Designing a nanobody against an HTH Crp-type domain

A leucine at the very end of the target chain marks this binding site, next to a short strand and a patch of mostly nonpolar helix side chains. The target is an HTH Crp-type domain-containing protein from Eubacteriales, possibly just one domain of it, and the binder is a nanobody. All structures and effects on binding here come from computation, not from experiments.

Target sequence: MLNIVSMKNISLTQKIEFTSKRTTREKLLAYLATEAKKSGSSHFCIPFNRQELADYLSVERSAMSAELSKLRDDGVLKFHKNQFDLL

Starting nanobody: QVQLQQSGGGLVQAGGSLRLSCAASGRTSSINNMGWFRQAPGKEREFVGGIGLVIDFTTYADSVRGRFTISRDDAKATVYLQMNSLKPEDTAVYYCATIRRGGRPEEEEDAAIWGQGTQVTVSS

The predicted pose of the binder on its target:
Amino acid sequence: MLNIVSMKNISLTQKIEFTSKRTTREKLLAYLATEAKKSGSSHFCIPFNRQELADYLSVERSAMSAELSKLRDDGVLKFHKNQFDLL
Amino acid sequence: QVQLQQSGGGLVQAGGSLRLSCAASGRTSSINNMGWFRQAPGKEREFVGGIGLVIDFTTYADSVRGRFTISRDDAKATVYLQMNSLKPEDTAVYYCATIRRGGRPEEEEDAAIWGQGTQVTVSS
């Protein structure tokens, strides 16, 4: 048996990953990272308006817009319409 | 506060490879992105590459694109610079740095906390 602290940390992390759905924030971040990688640039356009993106990610539009605003206010990204700059 | 400890580096023959490490300690959850810079003797410090830690992306200076790769190990709070196909002109002191909120990794003036620097020497 491994030490209790090590098992506890692994179990908590794995439980979060296995049993919880990704949050609106997590879905949005993963999507934007994927699009940046495909374009080879931290500046890119996406093929969706906000409602289409929310539908694609299976999230509420208002929640997604709030997360985008938080990311912008935190200096993580900029955006205008469908153009994004990862900072 | 955040501290950056660099390791790796040294002397290598042209065509060889090295991996530099930049381990962060302290309040590392506040770091949004990091940059790698280098300064050759008698030259200004220049951007090498950057990595986003909130949104996962990498960028590179044209002079190293295709040869250098930045990666991360979140469990160790460490960022790596894998340097392949090294050339004598890659000889420099290499620095990692955190980037201030709203800054860009390619902008040296946006760097906030700097590592101590690591010498890389590429002999022909």
């Amino acid at each position: 048996m491994l030490n209790i602290v090590s098992m506890k940390n692994i179990s908590l992390t794995q439980k979060i990953e296995f049993t919880s759905k990704r949050t609106t924030r997590e879905k949005l971040l993963a999507y934007l990272a994927t699009e940046a990688k495909k374009s080879g640039s931290s500046h890119f356009c996406i093929p969706f308006n906000r409602q289409e993106l929310a539908d694609y990610l299976s999230v509420e539009r208002s929640a997604m817009s709030a997360e985008l605003s938080k990311l912008r206010d935190d200096g993580v990204l900029k955006f205008h319409k469908n153009q994004f700059d990862l900072l | 506060q955040v501290q950056l400890q660099q390791s790796g580096g040294g002397l290598v023959q042209a065509g060889g490879s090295l991996r530099l490490s930049c381990a962060a300690s302290g309040r590392t959850s506040s770091i949004n992105n990091m940059g790698w810079f280098r300064q050759a003797p008698g030259k200004e410090r220049e951007f090498v590459g950057g990595i986003g830690l909130v949104i996962d992306f990498t960028t590179y200076a044209d002079s190293v694109r295709g040869r250098f790769t930045i990666s991360r190990d979140d469990a160790k709070a460490t960022v790596y610079l894998q340097m392949n196909s090294l050339k004598p002109e890659d000889t420099a002191v290499y620095y990692c740095a955190t980037i201030r909120r709203g800054g860009r990794p390619e902008e040296e003036e946006d760097a906030a906390i700097w590592g101590q620097g690591t010498q890389v020497t590429v002999s022909s």

Residues are numbered sequentially along each chain, without an antibody numbering scheme. At the start, the binder's CDR2 lays V54, I55 and F57 against the target's nonpolar patch, while N33 in CDR1 and R101 in CDR3 form hydrogen bonds to the target backbone. Every swap is in the binder, and each variant is made from and compared with the running best, initially this starting design.

1. The CDR2 swaps V54N, I55F and D56M are together predicted to be harmful. Originally, V54 rests on the target's V76, I55 sits among L29, L32, A33, V76 and L86, and D56 only grazes A33. The variant cannot be placed reliably on the target. A polar amide or a bulky ring may fit this patch poorly, but the effects cannot be separated.

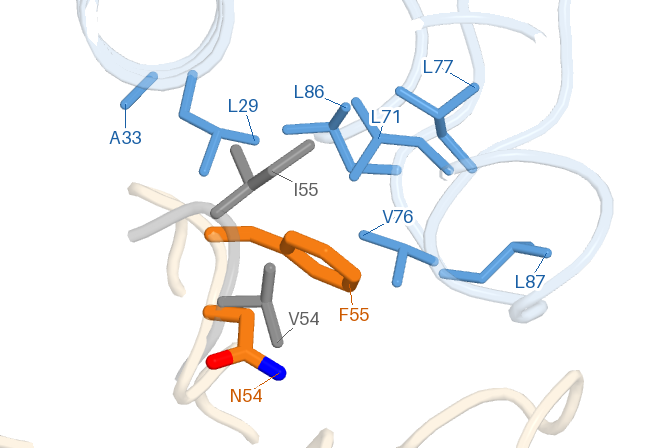
Swaps I55F and V54N overlaid on the earlier pose near target L29, A33, V76 and L86, with old side chains gray, new ones orange and target residues blue. Only one of the repeated predictions is pictured each time, with dashes for its possible hydrogen bonds; the text follows the consensus of the predictions, so the two can differ.

2. With N33Y in CDR1, the nanobody is predicted to bind worse. N33 forms a hydrogen bond to the backbone of the target's terminal L87, and with tyrosine no dependable binding arrangement emerges. The large ring probably cannot present a polar group where the short amide does.

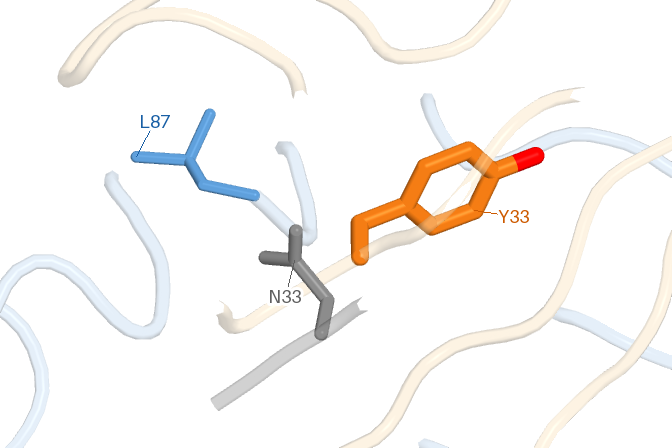
Swap N33Y beside target L87.

3. F57I in CDR2 is predicted to be harmless, with about the same outcome as the running best, and is not kept. Phenylalanine covers the target's A36, S42 and L86, whereas isoleucine leans on A33. Elsewhere, the binder's N32 gains a hydrogen bond to the backbone of target D74, and I55 loses touch with target L32. The gains and losses seem to balance.

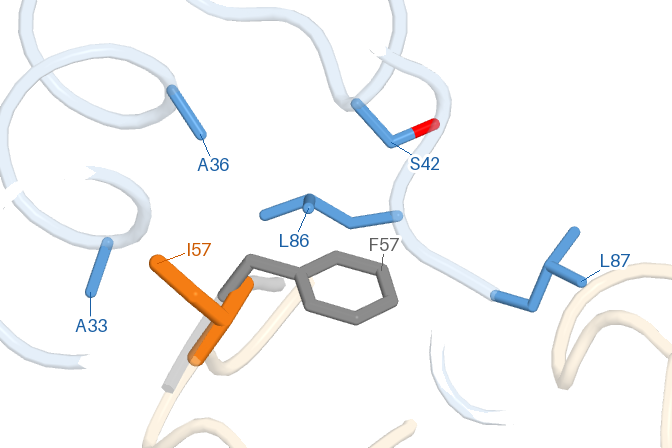
Swap F57I among target A33, A36, S42, L86 and L87.

4. Combining D56P and F57R in CDR2 with R101L in CDR3 is predicted to weaken binding. The model no longer settles on a complex. A charge replaces the ring covering target A36 and L86, proline restricts the loop, and leucine lacks the side-chain donors that R101 offers the backbone of target D74. Any of these could be responsible.

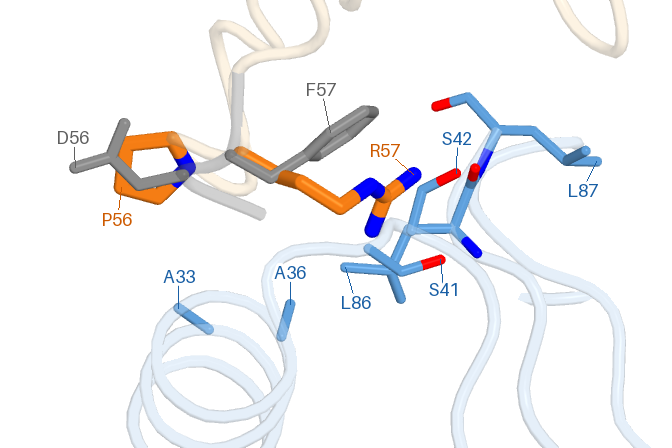
Swaps F57R and D56P overlaid on the earlier pose near target A33, A36, S42 and L86.

5. The variant with N33S, I55E and G102N, one swap in each CDR, is predicted to bind more weakly. Its position on the target is uncertain. Burying glutamate where I55 meets the target's leucines is a plausible cost. However, serine also shortens the side chain that reaches the backbone of target L87, and asparagine adds bulk where G102 skims G75 and L87.

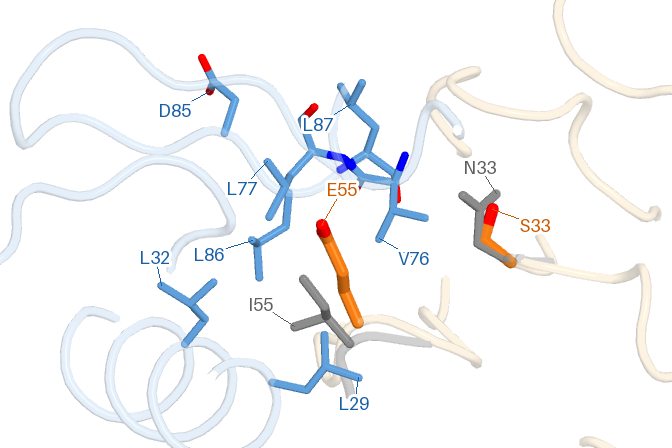
Swaps I55E and N33S overlaid on the earlier pose near target L29, L32, V76, L86 and L87.

6. F57L, G103F and R104H are predicted to be harmful as a set. F57 has substantial contact with the target, while G103 and R104 in CDR3 merely brush its L87 and D85, respectively. No trustworthy pose remains. Replacing a flexible glycine with a ring, or losing a positive charge near D85, could matter as much as the change at 57.

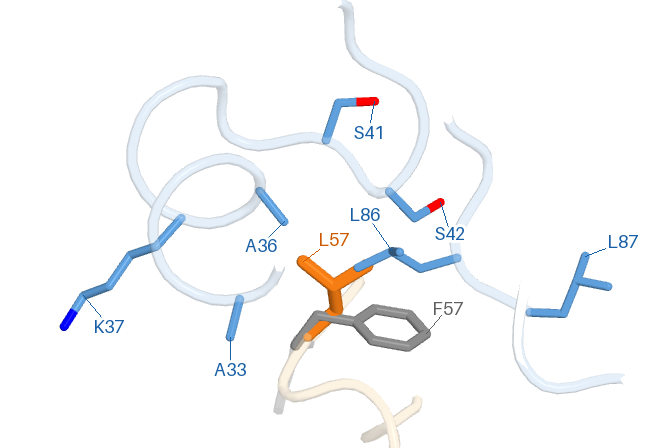
Swap F57L overlaid on the earlier pose near target A36, K37, S42 and L86.

7. On its own, F57D is predicted to bind worse. The ring's contacts with target A36, S42 and L86 give way to a complex the model cannot resolve. Since isoleucine is tolerated here, the likely requirement is nonpolar surface, which a short, charged aspartate does not supply.

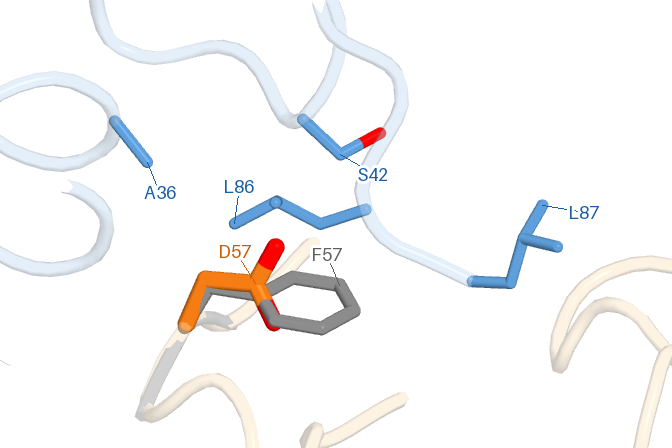
Swap F57D overlaid on the earlier pose near target A36, S42, L86 and L87.

8. Weaker binding is predicted for N32F, R101Y and G102N together. The binder's N32 and R101 both lie by the turn at target D74 and G75, the first loosely and the second with a backbone hydrogen bond, and G102 is close by. The variant finds no convincing fit. Aromatic rings may suit this polar turn badly, though no single swap can be blamed.

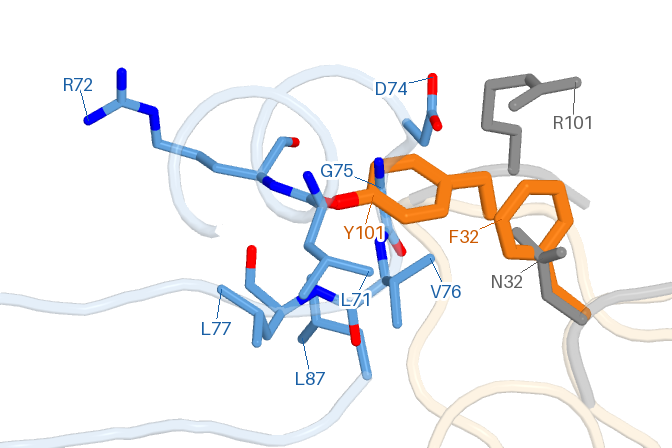
Swaps R101Y and N32F overlaid on the earlier pose near target D74, G75, V76 and L87.

9. The single CDR3 swap R104N is predicted to be harmful. R104 makes only glancing contact with target D85, yet with asparagine the docking becomes unreliable. So light a contact hardly explains the result. Attraction between a long, positive side chain and the acidic D85 may contribute.

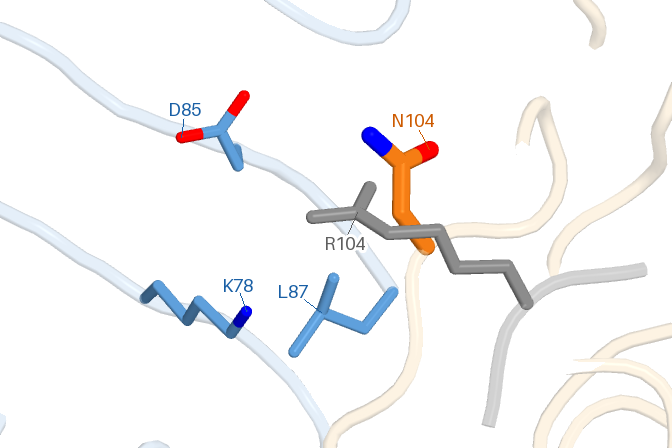
Swap R104N near target K78, D85 and L87.

10. R101Y, now alone, is predicted to bind more weakly. Arginine lies along target D74 and G75 and donates a hydrogen bond to the D74 backbone, while the tyrosine variant has no well-defined pose. Arginine's flexibility and charge probably suit the acidic D73 and D74 better than a rigid, neutral ring does.

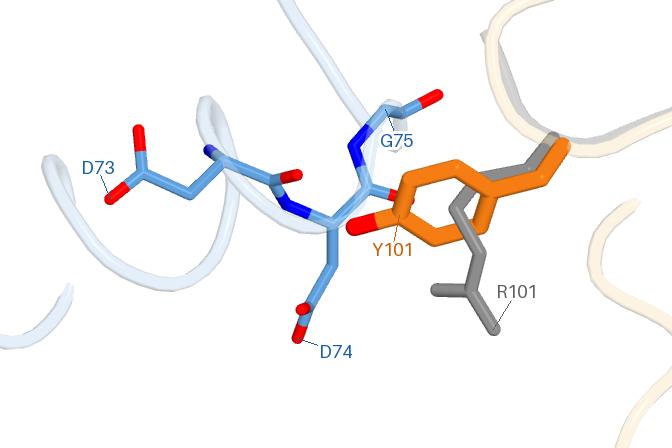
Swap R101Y overlaid on the earlier pose near target D73, D74 and G75.

11. G52R in CDR2 is predicted to bind far more tightly, and it becomes the running best. Glycine makes no lasting contact, but arginine lies against target L86 and L87 and forms hydrogen bonds to the backbone of both. The binder's N32 and R104 also gain backbone hydrogen bonds, to target D74 and L86 respectively, while I55 loses contact with V76. Arginine seems well matched to this chain end, with a long stem for the leucines and a guanidinium tip for exposed backbone oxygens.

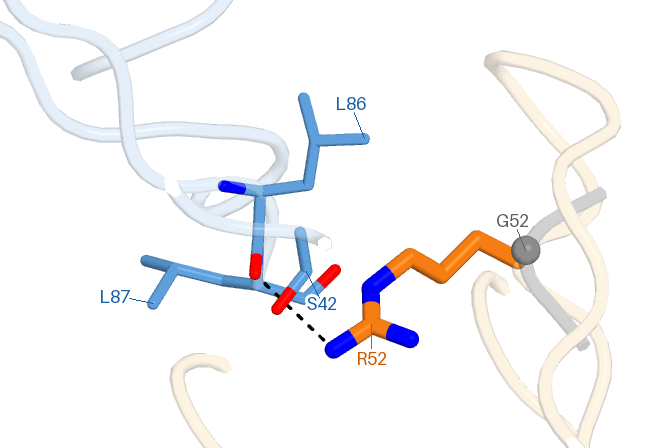
Swap G52R beside target S42, L86 and L87.

12. N33F is predicted to be very harmful. The hydrogen bond to the backbone of target L87 disappears, and phenylalanine finds no stable contact in its place. The binder's F57 also loses its hold on target S41 and S42, so the disturbance spreads beyond CDR1. Taken with N33Y, this suggests that the position suits a compact polar group better than a ring.

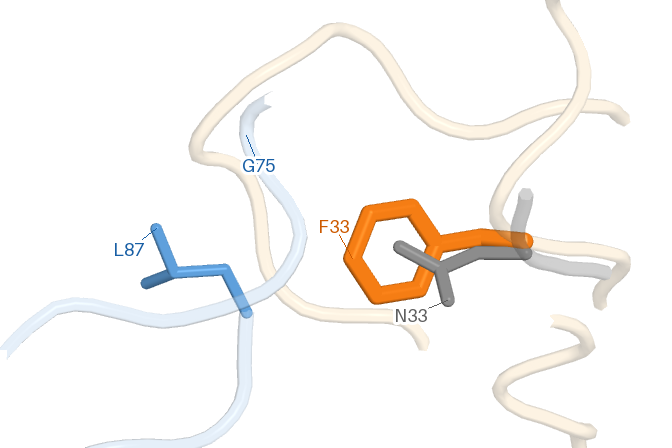
Swap N33F near target G75 and L87.

13. With R52V, I55M and F57L, the design is predicted to bind much worse. All three original residues touch target L86, with I55 extending to L29, L32 and A33, and F57 to A36, K37, S41 and S42. The variant has no credible placement. Valine cannot make arginine's side-chain hydrogen bonds, but the other two swaps may share the blame.

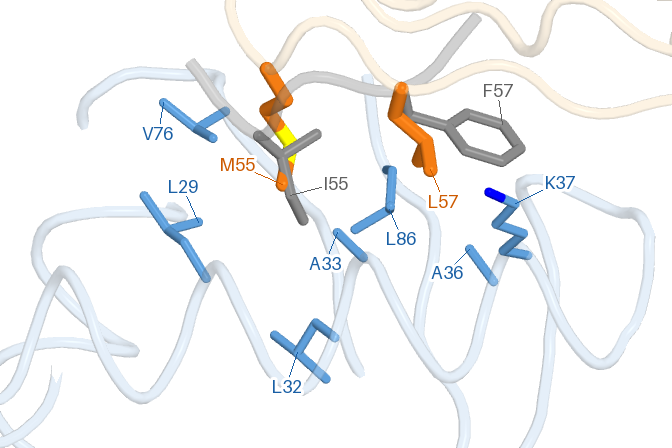
Swaps F57L and I55M among target L29, L32, A33, A36 and L86.

14. For R52K, the prediction is much weaker binding. Lysine keeps the positive charge and much of the length, yet the well-defined arrangement around target L86 and L87 is lost. Charge alone therefore seems insufficient. Arginine's flat guanidinium can bridge neighbouring backbone oxygens in a way that a single amino group may not.

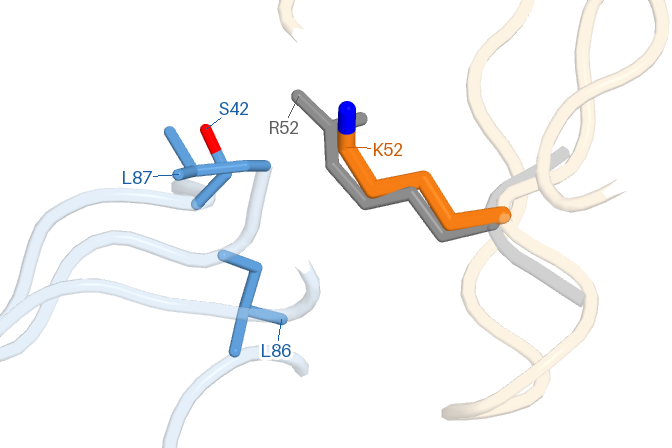
Swap R52K beside target S42, L86 and L87.

15. R52V by itself is predicted to be very harmful. Valine has neither the reach nor the donors to replace arginine at target L86 and L87, and the pose is again uncertain. This swap is enough to produce a large loss like that of variant 13, which leaves the effects of I55M and F57L unknown.

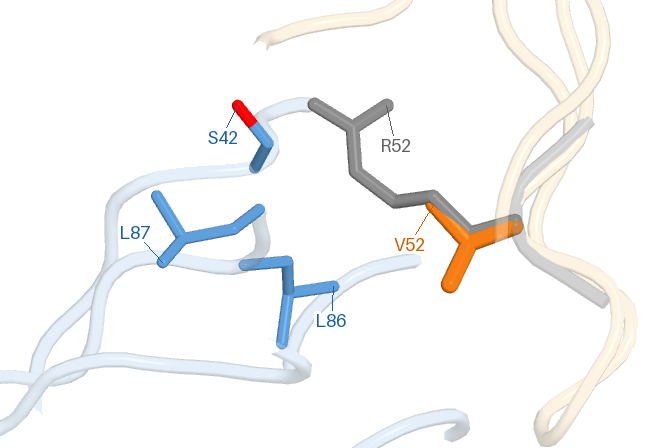
Swap R52V overlaid on the earlier pose near target S42, L86 and L87.

16. I55V is predicted to be helpful and joins G52R in the running best. Valine keeps isoleucine's contacts with target L32, A33 and L86 but gives up L29, which the binder's V54 touches in this design. The contacts do not clearly explain the gain. A slightly smaller branched side chain may let CDR2 sit more comfortably against the helix.

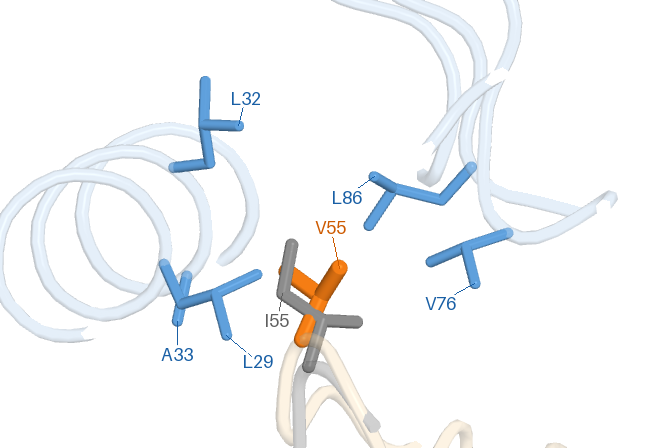
Swap I55V among target L29, L32, A33, V76 and L86.

17. Together, R52L, V54I and V55L are predicted to bind far more weakly. In the running best, R52 bonds to the backbone of target L86, V54 meets L29 and V76, and V55 meets L32, A33 and L86. The variant cannot be positioned with any certainty. Given the lysine and valine results, losing R52 is the likeliest cause, and the other swaps cannot be judged.

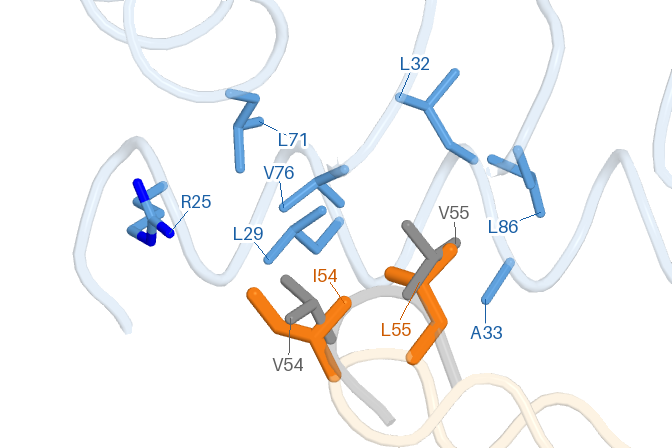
Swaps V55L and V54I near target L29, L32, A33, V76 and L86.

18. The combination of V54I, D56F and E107R is predicted to bind better, and all three swaps enter the running best. I54 keeps valine's contacts with target L29 and V76. F56 only grazes A33, where aspartate skimmed both A33 and K37, and position 107 in CDR3 has no persistent contact before or after. The binder's F57 newly reaches target G40. Fuller packing at 54 or the removal of negative charges might help, but these modest contact changes single out no cause.

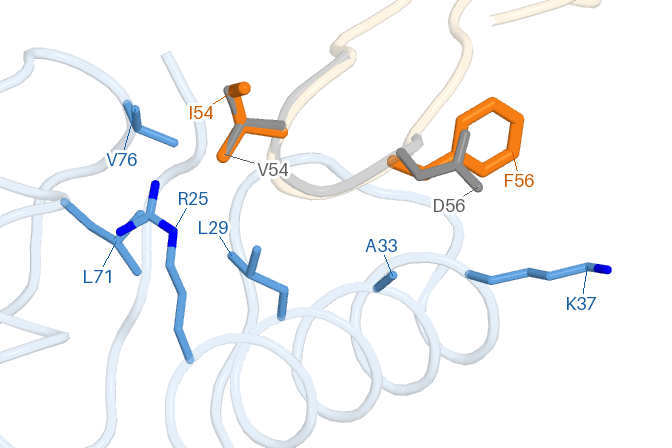
Swaps V54I and D56F near target L29, A33, K37 and V76.

Variant 18 is the best design overall. It carries G52R, V54I, I55V, D56F and E107R, has a confidently modelled interface, and is predicted to bind far better than the starting nanobody.

Final nanobody: QVQLQQSGGGLVQAGGSLRLSCAASGRTSSINNMGWFRQAPGKEREFVGGIRLIVFFTTYADSVRGRFTISRDDAKATVYLQMNSLKPEDTAVYYCATIRRGGRPEREEDAAIWGQGTQVTVSS

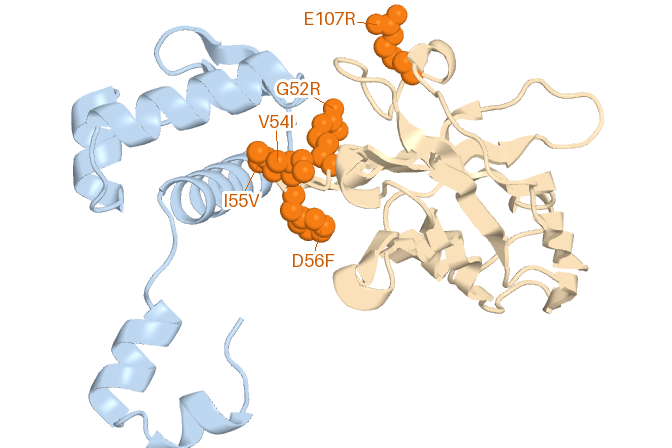
The whole final complex, with the target pale blue, the binder pale orange and the side chains that differ from the start shown as orange spheres.

What does this target want from a binder? The predictions favor hydrogen-bond donors gathered around the end of its chain. Arginine at binder position 52 gives the clearest benefit, bonding to the backbone of target L86 and L87. Asparagine at 33 also bonds to the L87 backbone, and arginine at 104 bonds to that of L86 while forming a salt bridge with D85, despite lying near the like charge of target K78.

At the target's acidic turn, the predictions favor arginine at 101, which in the final design bonds to the D73 backbone and forms a salt bridge with D74, alongside asparagine at 32 on the D74 backbone. On the nonpolar patch, they favor branched aliphatic residues at 54, against L29 and V76, and valine over isoleucine at 55, against L32, A33 and L86. Position 57 suits a hydrophobic side chain: phenylalanine spans A36, the G40 to S42 loop and L86, and isoleucine is tolerated in the starting design.

The predictions argue against lysine or valine at 52, aromatic rings at 33, tyrosine at 101, asparagine at 104 and aspartate at 57. I54, F56 and R107 are favored only as a group.